Q: This site sits on helices and mixes greasy side chains with charges of both signs. A binder has to cover the grease without stranding a charge, and place its own charges opposite the right partners. The target is a DUF438 domain-containing protein from Archaea, and the starting binder is a nanobody.
Target sequence: MEEVKQIQNIIDELNQRPIKEYKKMKIEEISRELRDVMEFEQKSFQKIEELEKKGINPDLTKYAKIVCKNTTEREIAEIQEVYLTKIDKEYLNSK
Starting nanobody: QVQLQQSGGGLVQAGGSLRLSCAASGRPFGFAGVGWFRQAPGKEREFVGGINIILDETTYADSVRGRFTISRDDAKATVYLQMNSLKPEDTAVYYCATARLYSDITLPESYSIWGQGTQVTVSS

Predicted complex (target, then binder):
């Protein structure tokens, strides 16, 4: 079924997201990365919900939502921690 | 430890305006998000609006969209809630809250530090 294939492609994309070294990035790059991850999460979740409304296997859409949320929440938390650490360092260095 | 100090509430006529302040002590913003919540007597605390500090992006509950605006002053480590076109149903205690790290700005569970609350009363 075409909808089942689309869900599987989303799951595969989530599982294949690159590991990035956020600590090595400049603040501007980190902010862009945060926006990119949050936008990716929103689009992926929205697409899963659209396919869910078409009545495909609910176990598959439930799994896809879990993978989406777990993957992006981890990335978002890491990016936020790095950003806040860099801002704190810059503040302390300016004193 | 971050402490939040709220100010700016009070009594206002319907159609009026108020600005609430939420000031963080100690240093420039050390958190990823700020949320505004409100609780009317006998009701559960509800999300009003929030700001992603890193991206400078705001989100609003449908009931206040277009009437309330969140802004910030980084030098004072303060977030503001500008409330315009106030209605009697906006009457509540308003709380600001901060999350060092969060993923859903609308959920109270995302926030670990809460302000003391500010009463807003809108008379008809």
């Amino acid at each position: 079924m075409e909808e089942v294939k689309q869900i599987q492609n989303i799951i595969d994309e989530l599982n294949q997201r690159p590991i990035k070294e956020y600590k090595k990035m400049k603040i501007e790059e980190i902010s862009r990365e945060l926006r990119d991850v949050m936008e990716f999460e929103q689009k992926s979740f929205q697409k899963i919900e659209e396919l869910e409304k078409k009545g495909i296997n609910p176990d598959l859409t439930k799994y896809a939502k879990i993978v989406c949320k777990n993957t992006t929440e981890r990335e978002i938390a890491e990016i936020q921690e790095v950003y806040l650490t860099k801002i704190d360092k810059e503040y302390l260095n300016s004193k | 430890q971050v402490q939040l100090q709220q100010s700016g509430g009070g009594l206002v006529q319907a159609g009026g305006s108020l600005r609430l302040s939420c000031a963080a002590s100690g240093r420039p913003f050390g958190f990823a998000g700020v949320g505004w919540f409100r609780q009317a007597p006998g009701k559960e605390r509800e999300f009003v609006g929030g700001i992603n500090i890193i991206l400078d992006e705001t989100t609003y509950a449908d009931s206040v969209r277009g009437r309330f605006t969140i802004s910030r002053d980084d030098a004072k480590a303060t977030v503001y809630l500008q409330m315009n076109s106030l209605k009697p149903e906006d009457t509540a205690v308003y709380y600001c809250a901060t999350a060092r790290l969060y993923s859903d700005i609308t959920l109270p569970e995302s926030y670990s530090i809460w302000g003391q609350g500010t009463q807003v009363t809108v008379s008809s």
Numbering runs straight along each chain shown, not by an antibody scheme. How does the starting design meet the site?

A: Every structure and every binding effect discussed here is a computational prediction, not a measurement. In the starting model, the nanobody's first loop places Arg27 in a salt bridge with the target's Asp88 and against Tyr91, which Pro28 also covers, while Ala32 rests on Gln80. In the second loop, Ile54 lies against Leu34, Gln80 and Tyr83, Leu55 against Leu34 and Arg35, and Glu57 pairs with Arg35. In the third, Arg100 pairs with Glu81 and covers Leu84, Leu101 rests on Gln80, Tyr102 hydrogen-bonds to Gln80 through its backbone, and Ser103 hydrogen-bonds to Glu73. Each mutant starts from the best design so far, and its mutations are kept only if it ranks higher.

Q: Take Pro28→Met + Arg100→Ile, one mutation in the first loop and one in the third. What happens?

A: Predicted binding is much weaker. Pro28 covers the target's Tyr91, and Arg100 pairs with Glu81 while lying along Leu84. The mutant has no reliably modelled pose, so its new contacts can't be read. A likely factor is that Ile100 has no charge to offer Glu81, though the two mutations aren't separated.

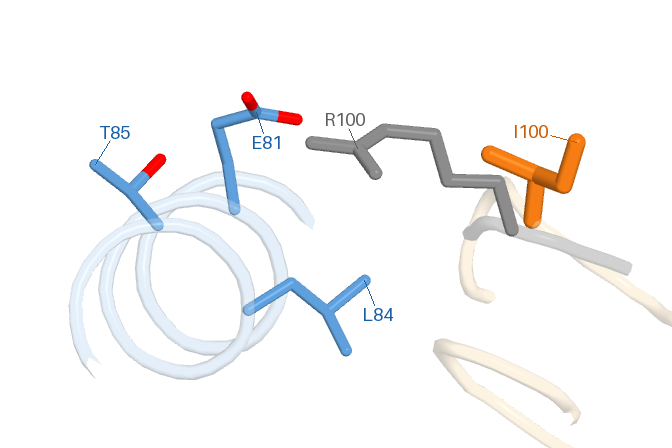
Arg100→Ile laid onto the starting design's pose, with target residues Glu81, Leu84 and Thr85; the old side chain is gray, the new one orange and the target blue. Each close-up shows one of several predicted models, with close polar atoms joined by dashes; the text counts only contacts that most of the models share.

Q: Now Arg27→Lys + Phe31→Ile, both in the first loop. Lys keeps the positive charge, so does the mutant hold up?

A: It ranks lower. Arg27 bridges to the target's Asp88 and lies on Tyr91, while Phe31 only grazes Leu84. The model can't settle on a pose for the mutant. Since Lys27 could still pair with Asp88, charge alone doesn't explain the drop; the loss of an aromatic ring at position 31 may contribute.

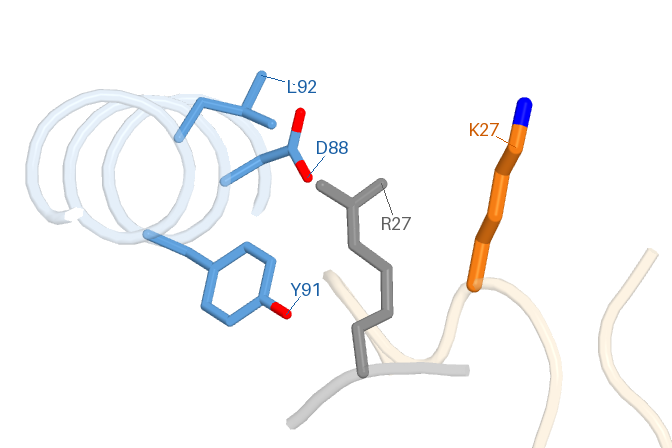
Arg27→Lys laid onto the starting design's pose, with target residues Asp88, Tyr91 and Leu92.

Q: What about one mutation in each loop: Phe29→Tyr + Leu55→Arg + Arg100→Thr?

A: This mutant is computed to be unfavorable. Phe29 makes only slight contact with the target's Ile87, but Leu55 covers Leu34 and Arg35, and Arg100 holds the Glu81 salt bridge. No trustworthy placement emerges for the three new side chains. One plausible reason is charge: Arg55 would bring a positive group near the target's Arg35, while Thr100 takes one away from Glu81.

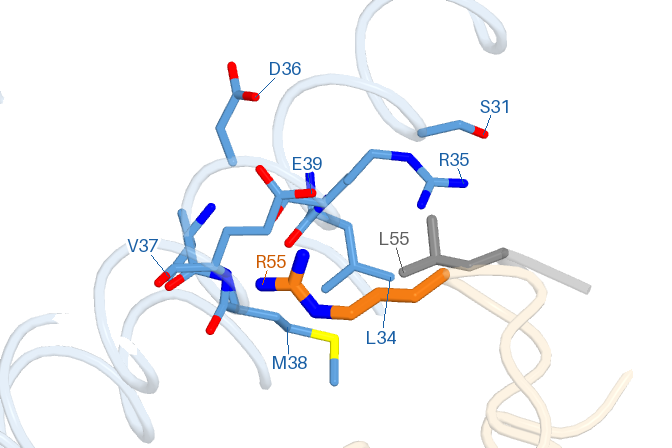
Leu55→Arg laid onto the starting design's pose, with target residues Ser31, Leu34, Arg35, Asp36, Val37, Met38 and Glu39.

Q: Two neighbors in the third loop change next: Arg100→Phe + Leu101→Glu. Could Phe make up for Arg by covering Leu84?

A: Predicted affinity is far lower. Arg100 both pairs with the target's Glu81 and covers Leu84, and Phe could at best do the second job. Leu101, which rests on Gln80, becomes an acid. The pose is too uncertain to show where either lands, but the pair swaps a positive charge for a negative one near Glu81, which probably hurts.

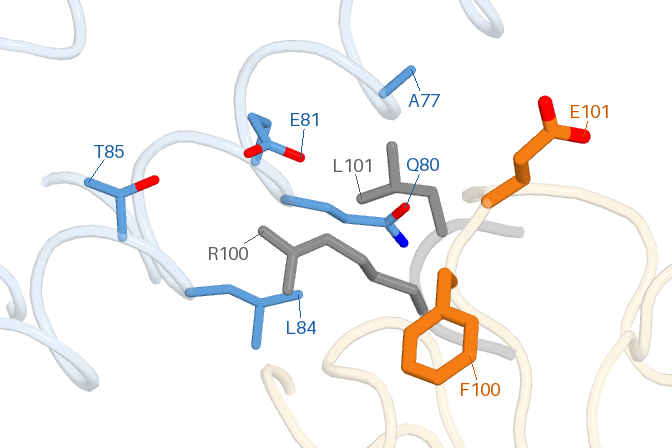
Arg100→Phe and Leu101→Glu laid onto the starting design's pose, with target residues Ala77, Gln80, Glu81, Leu84 and Thr85.

Q: How does Phe31→Met + Ile54→Ser fare, with one mutation in the first loop and one in the second?

A: The mutant ranks far lower. Ile54 is the side chain with more at stake, lying against the target's Leu34, Gln80 and Tyr83; Phe31 just brushes Leu84. Their replacements can't be placed with confidence. Ser is small and polar, so it would be expected to cover that greasy patch poorly, although Met31 may share the blame.

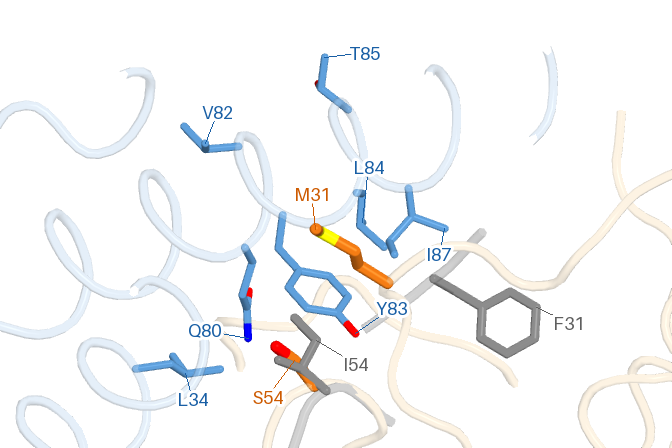
Phe31→Met and Ile54→Ser laid onto the starting design's pose, with target residues Leu34, Gln80, Val82, Tyr83, Leu84, Thr85 and Ile87.

Q: A gentler change at position 54 comes with two others: Arg27→Leu + Ile54→Val + Tyr102→His. Is Val close enough to Ile?

A: The combination is computed to be strongly unfavorable, but it can't isolate Val. Arg27 gives up its charge opposite the target's Asp88, Ile54 becomes slightly smaller against Leu34, Gln80 and Tyr83, and Tyr102, whose backbone bonds to Gln80, becomes His. With no dependable pose, the clearest suspect is the lost charge at position 27.

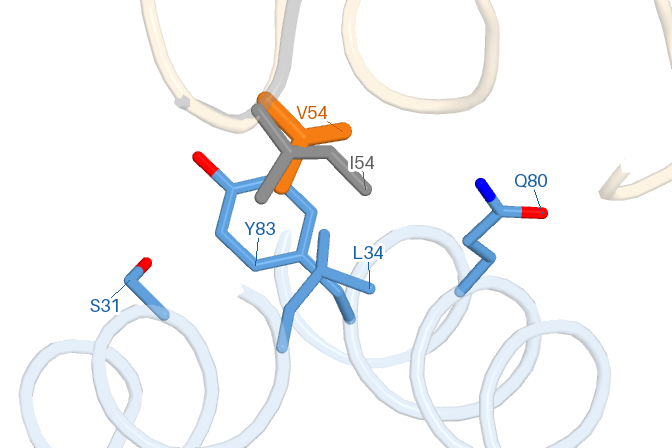
Ile54→Val laid onto the starting design's pose, with target residues Ser31, Leu34, Gln80 and Tyr83.

Q: Consider Pro28→Ser + Ala32→Pro + Tyr102→Thr. Do the first and third loops tolerate them?

A: Predicted binding is weaker, this time with a readable pose. Ser28 loses Pro28's cover on the target's Tyr91 and only skims Asp88. Pro32 still rests on Gln80 and adds Leu84. Thr102 has no steady contact, but Leu101's backbone takes over the hydrogen bond to Gln80, and Ile54 gains contact with Ser31. The gains and losses are mixed, so the contacts don't fully explain the result; the bared Tyr91 is one candidate.

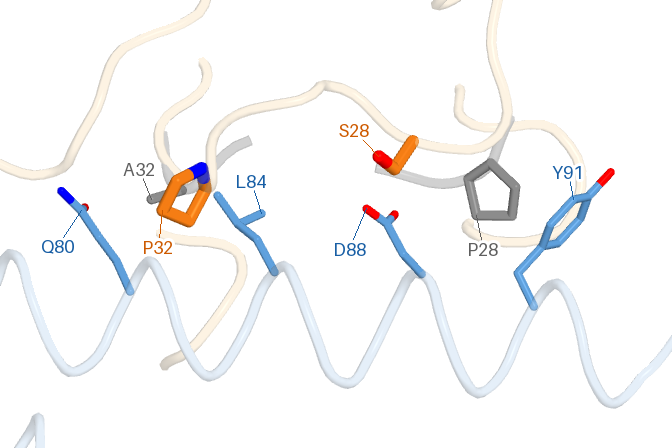
Pro28→Ser and Ala32→Pro, with target residues Gln80, Leu84, Asp88 and Tyr91.

Q: Thr returns at position 102, now beside a subtle neighbor: Leu101→Ile + Tyr102→Thr. What does that pair do?

A: It ranks higher, so Ile101 and Thr102 both carry forward in the best design so far. Leu101 rested on the target's Gln80 alone; Ile101 reaches Ala77, Gln80 and Glu81. Thr102 keeps the backbone hydrogen bond to Gln80 that Tyr102 made. The wider contact at position 101 is a reasonable explanation, though the two mutations are tested only together.

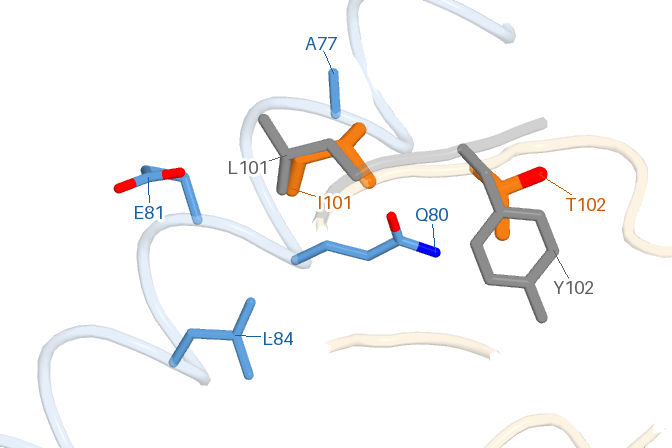
Leu101→Ile and Tyr102→Thr, with target residues Ala77, Gln80, Glu81 and Leu84.

Q: With those two in place, the second loop gets two positive charges: Ile54→Arg + Leu55→Arg. How does it respond?

A: Much lower predicted affinity is the result. Ile54 covers the target's Leu34, Gln80 and Tyr83, and Leu55 lies on Ser31, Leu34 and Arg35. No clear pose survives the double change. Two charged side chains replace two greasy ones beside Leu34, with the target's own Arg35 close by, so both lost grease and charge repulsion are likely costs.

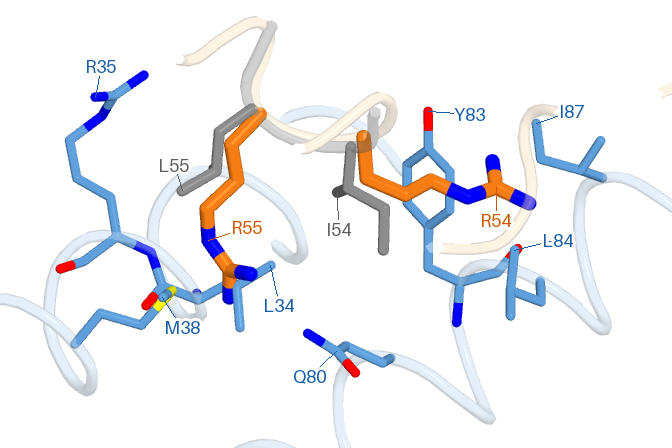
Ile54→Arg and Leu55→Arg laid onto the earlier design's pose, with target residues Leu34, Arg35, Met38, Gln80, Tyr83, Leu84 and Ile87.

Q: Glu73 looks like a natural partner for a positive charge. What does Phe31→Met + Thr102→His + Ser103→Arg do?

A: The mutant ranks lower, even though Arg103 does form a salt bridge with the target's Glu73. Ser103 had also touched Ile76, and that contact goes. His102 keeps the backbone bond to Gln80, and Met31 grazes Leu84 as Phe31 did. Elsewhere, Arg27 loses its bridge to Asp88. One salt bridge won and another lost may roughly cancel, leaving less cover on Ile76.

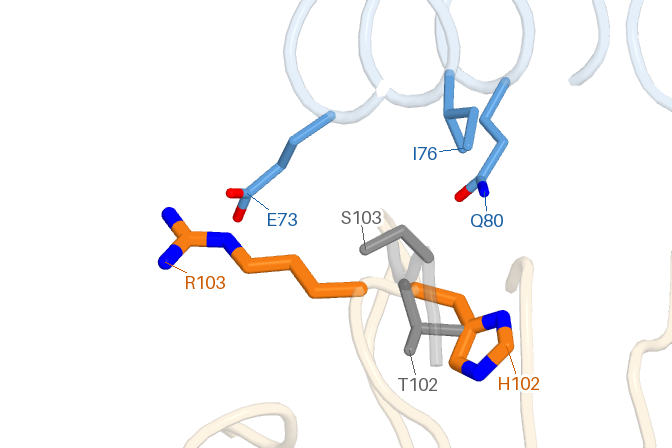
Thr102→His and Ser103→Arg, with target residues Glu73, Ile76 and Gln80.

Q: Next is Phe31→Arg + Thr102→Asn. Does either position accept a more polar side chain?

A: Together they are computed to be highly unfavorable. Phe31 makes light contact with the target's Leu84, and Thr102 bonds to Gln80 through its backbone, which Asn could in principle still do. The modelled pose is too unsure to say whether it does. Putting a charge where an aromatic ring sat near Leu84 is the simplest explanation, but not a proven one.

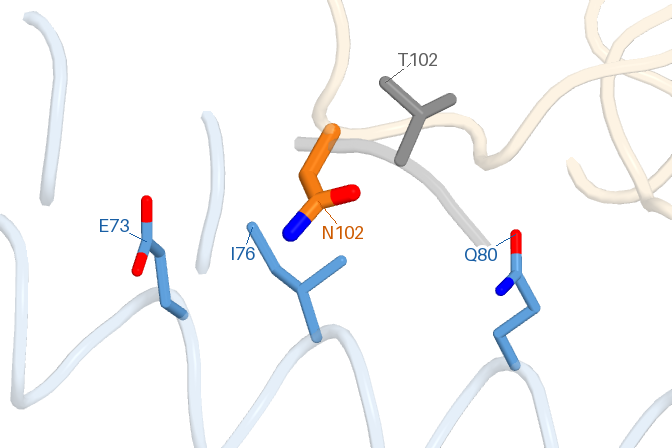
Thr102→Asn, with target residues Glu73, Ile76 and Gln80.

Q: And Pro28→Ser + Ile101→Leu + Thr102→Asn, which puts Leu back at position 101?

A: Predicted binding weakens greatly. Pro28 covers the target's Tyr91, Ile101 touches Ala77, Gln80 and Glu81, and Thr102 makes its backbone bond to Gln80. None of the replacements can be located reliably. Ser is smaller and more polar than Pro, so poorer cover on Tyr91 may be part of it; how much each mutation costs stays open.

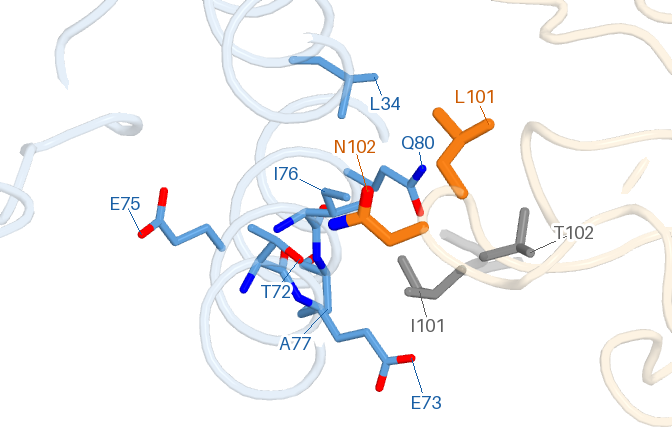
Ile101→Leu and Thr102→Asn laid onto the earlier design's pose, with target residues Leu34, Thr72, Glu73, Glu75, Ile76, Ala77 and Gln80.

Q: Leu101 appears again in Gly33→Ile + Asp56→Ser + Ile101→Leu. Neither Gly33 nor Asp56 has a steady contact with the target, so are they free to change?

A: Not in this company: the mutant ranks far lower. Ile101 is the only one of the three with steady contacts, on the target's Ala77, Gln80 and Glu81, and the new arrangement is unresolved. Replacing Gly33 with a much bulkier side chain may disturb the loop, but the contacts can't confirm it.

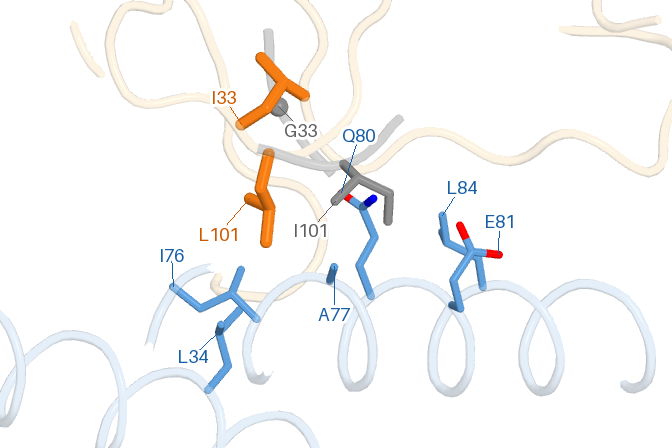
Gly33→Ile and Ile101→Leu, with target residues Leu34, Ile76, Ala77, Gln80, Glu81 and Leu84.

Q: What if large aromatics come in around position 54: Gly30→Tyr + Asn52→Trp + Ile54→Pro?

A: That is computed to be very unfavorable. Gly30 just touches the target's Leu84, and Asn52 lightly meets Leu34 and Met38, whereas Ile54 firmly covers Leu34, Gln80 and Tyr83. The mutant's pose is unclear. Two bulky rings entering spots that held small side chains probably crowd the interface, and Ile54's cover is altered at the same time.

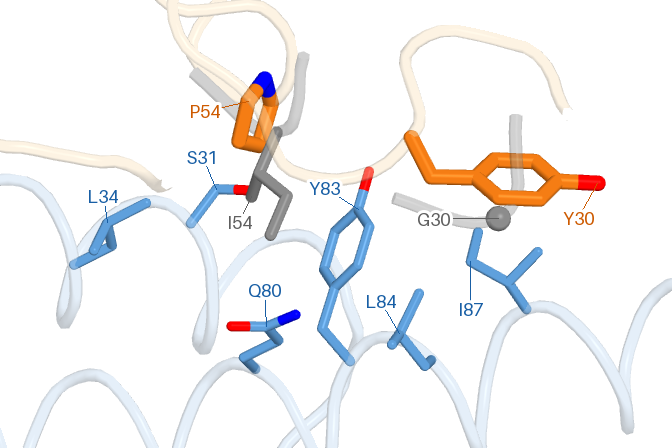
Gly30→Tyr and Ile54→Pro, with target residues Ser31, Leu34, Gln80, Tyr83, Leu84 and Ile87.

Q: Try Phe31→Tyr + Asn52→Asp + Thr102→Ile. How does this trio rank?

A: Higher, and Tyr31, Asp52 and Ile102 join the best design so far. Tyr31 keeps a ring lightly against the target's Leu84, Asp52 still brushes Met38 but not Leu34, and Ile102 keeps the backbone bond to Gln80. Ile54 also gains Leu84, while Arg27 loses its bridge to Asp88. The extra greasy contact may help outweigh that loss, but the contacts don't say which mutation matters most.

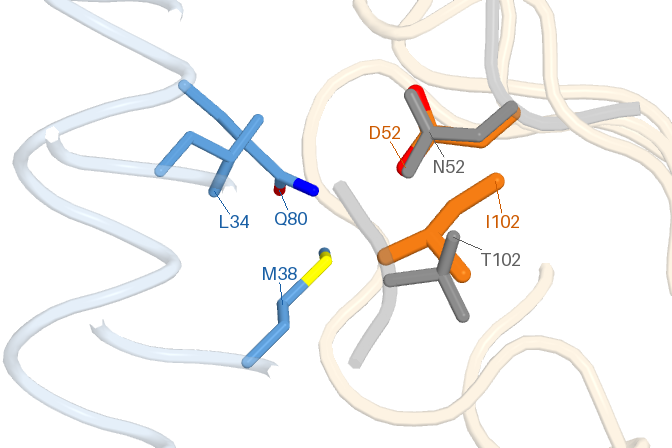
Asn52→Asp and Thr102→Ile, with target residues Leu34, Met38 and Gln80.

Q: Finally for the loops, Phe29→Tyr + Ser103→Phe. Is a large ring welcome at position 103?

A: Predicted affinity is higher, and Tyr29 and Phe103 are both kept. Ser103 touched only the target's Glu73, while Phe103 covers Glu73, Ile76 and Ala77. Tyr29 still makes slight contact with Asp88 and now reaches Leu92. Phe's broad greasy surface suits Ile76 and Ala77, which probably accounts for much of the gain, though Tyr29 isn't tested apart from it.

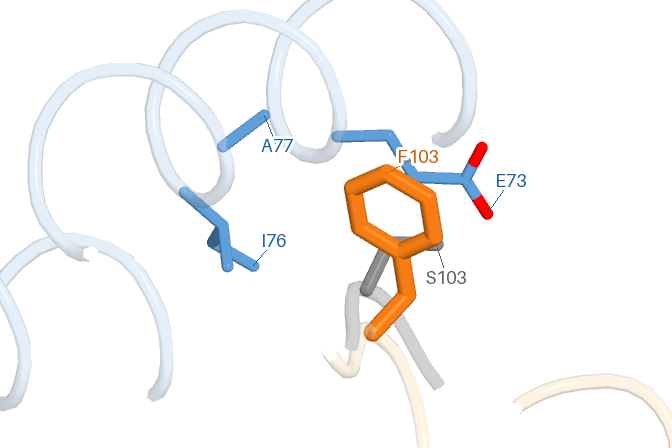
Ser103→Phe, with target residues Glu73, Ile76 and Ala77.

Q: Which design is the overall best, then?

A: The one carrying Tyr29, Tyr31, Asp52, Ile101, Ile102 and Phe103. It ranks far higher than the starting design, and its interface is modelled with confidence.
Final nanobody: QVQLQQSGGGLVQAGGSLRLSCAASGRPYGYAGVGWFRQAPGKEREFVGGIDIILDETTYADSVRGRFTISRDDAKATVYLQMNSLKPEDTAVYYCATARIIFDITLPESYSIWGQGTQVTVSS

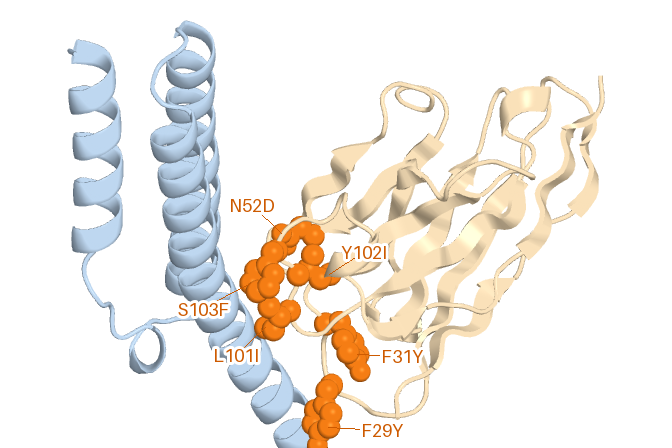
The whole final complex, with the target pale blue, the binder pale orange and the side chains that differ from the start shown as orange spheres.

Q: What does this target want from a binder?

A: The predictions favor a greasy core framed by well-placed charges. In the second loop, Ile54 covers the target's Leu34, Gln80, Tyr83 and Leu84, and Leu55 covers Leu34 and Arg35. Every mutant that changes either one ranks lower, so keep both greasy and avoid Arg there. Glu57 pairs with Arg35 throughout and is never varied, so keeping it is sensible but untested.

In the third loop, Arg100 meets Glu81 and, in the final model, Asp88 as well. Ile, Thr and Phe there all appear in weaker-ranked mutants, which favors a positive charge. Position 101 seems to prefer Ile over Leu, and Glu looks poor. Position 102 works through its backbone; Thr and Ile both appear in favorable mutants, His and Asn only in unfavorable ones. Position 103 favors a broad greasy ring over Ile76 and Ala77 more than a charge aimed at Glu73.

In the first loop, Pro28 on Tyr91 is worth keeping, and position 31 appears to want an aromatic ring. Bulk at Gly30 or Gly33 is a risk. Arg27's bridge to Asp88 looks useful but not essential, since the final design ranks best without it. Most of these mutations are tested in company, so each preference is a lead to test singly, not a settled rule.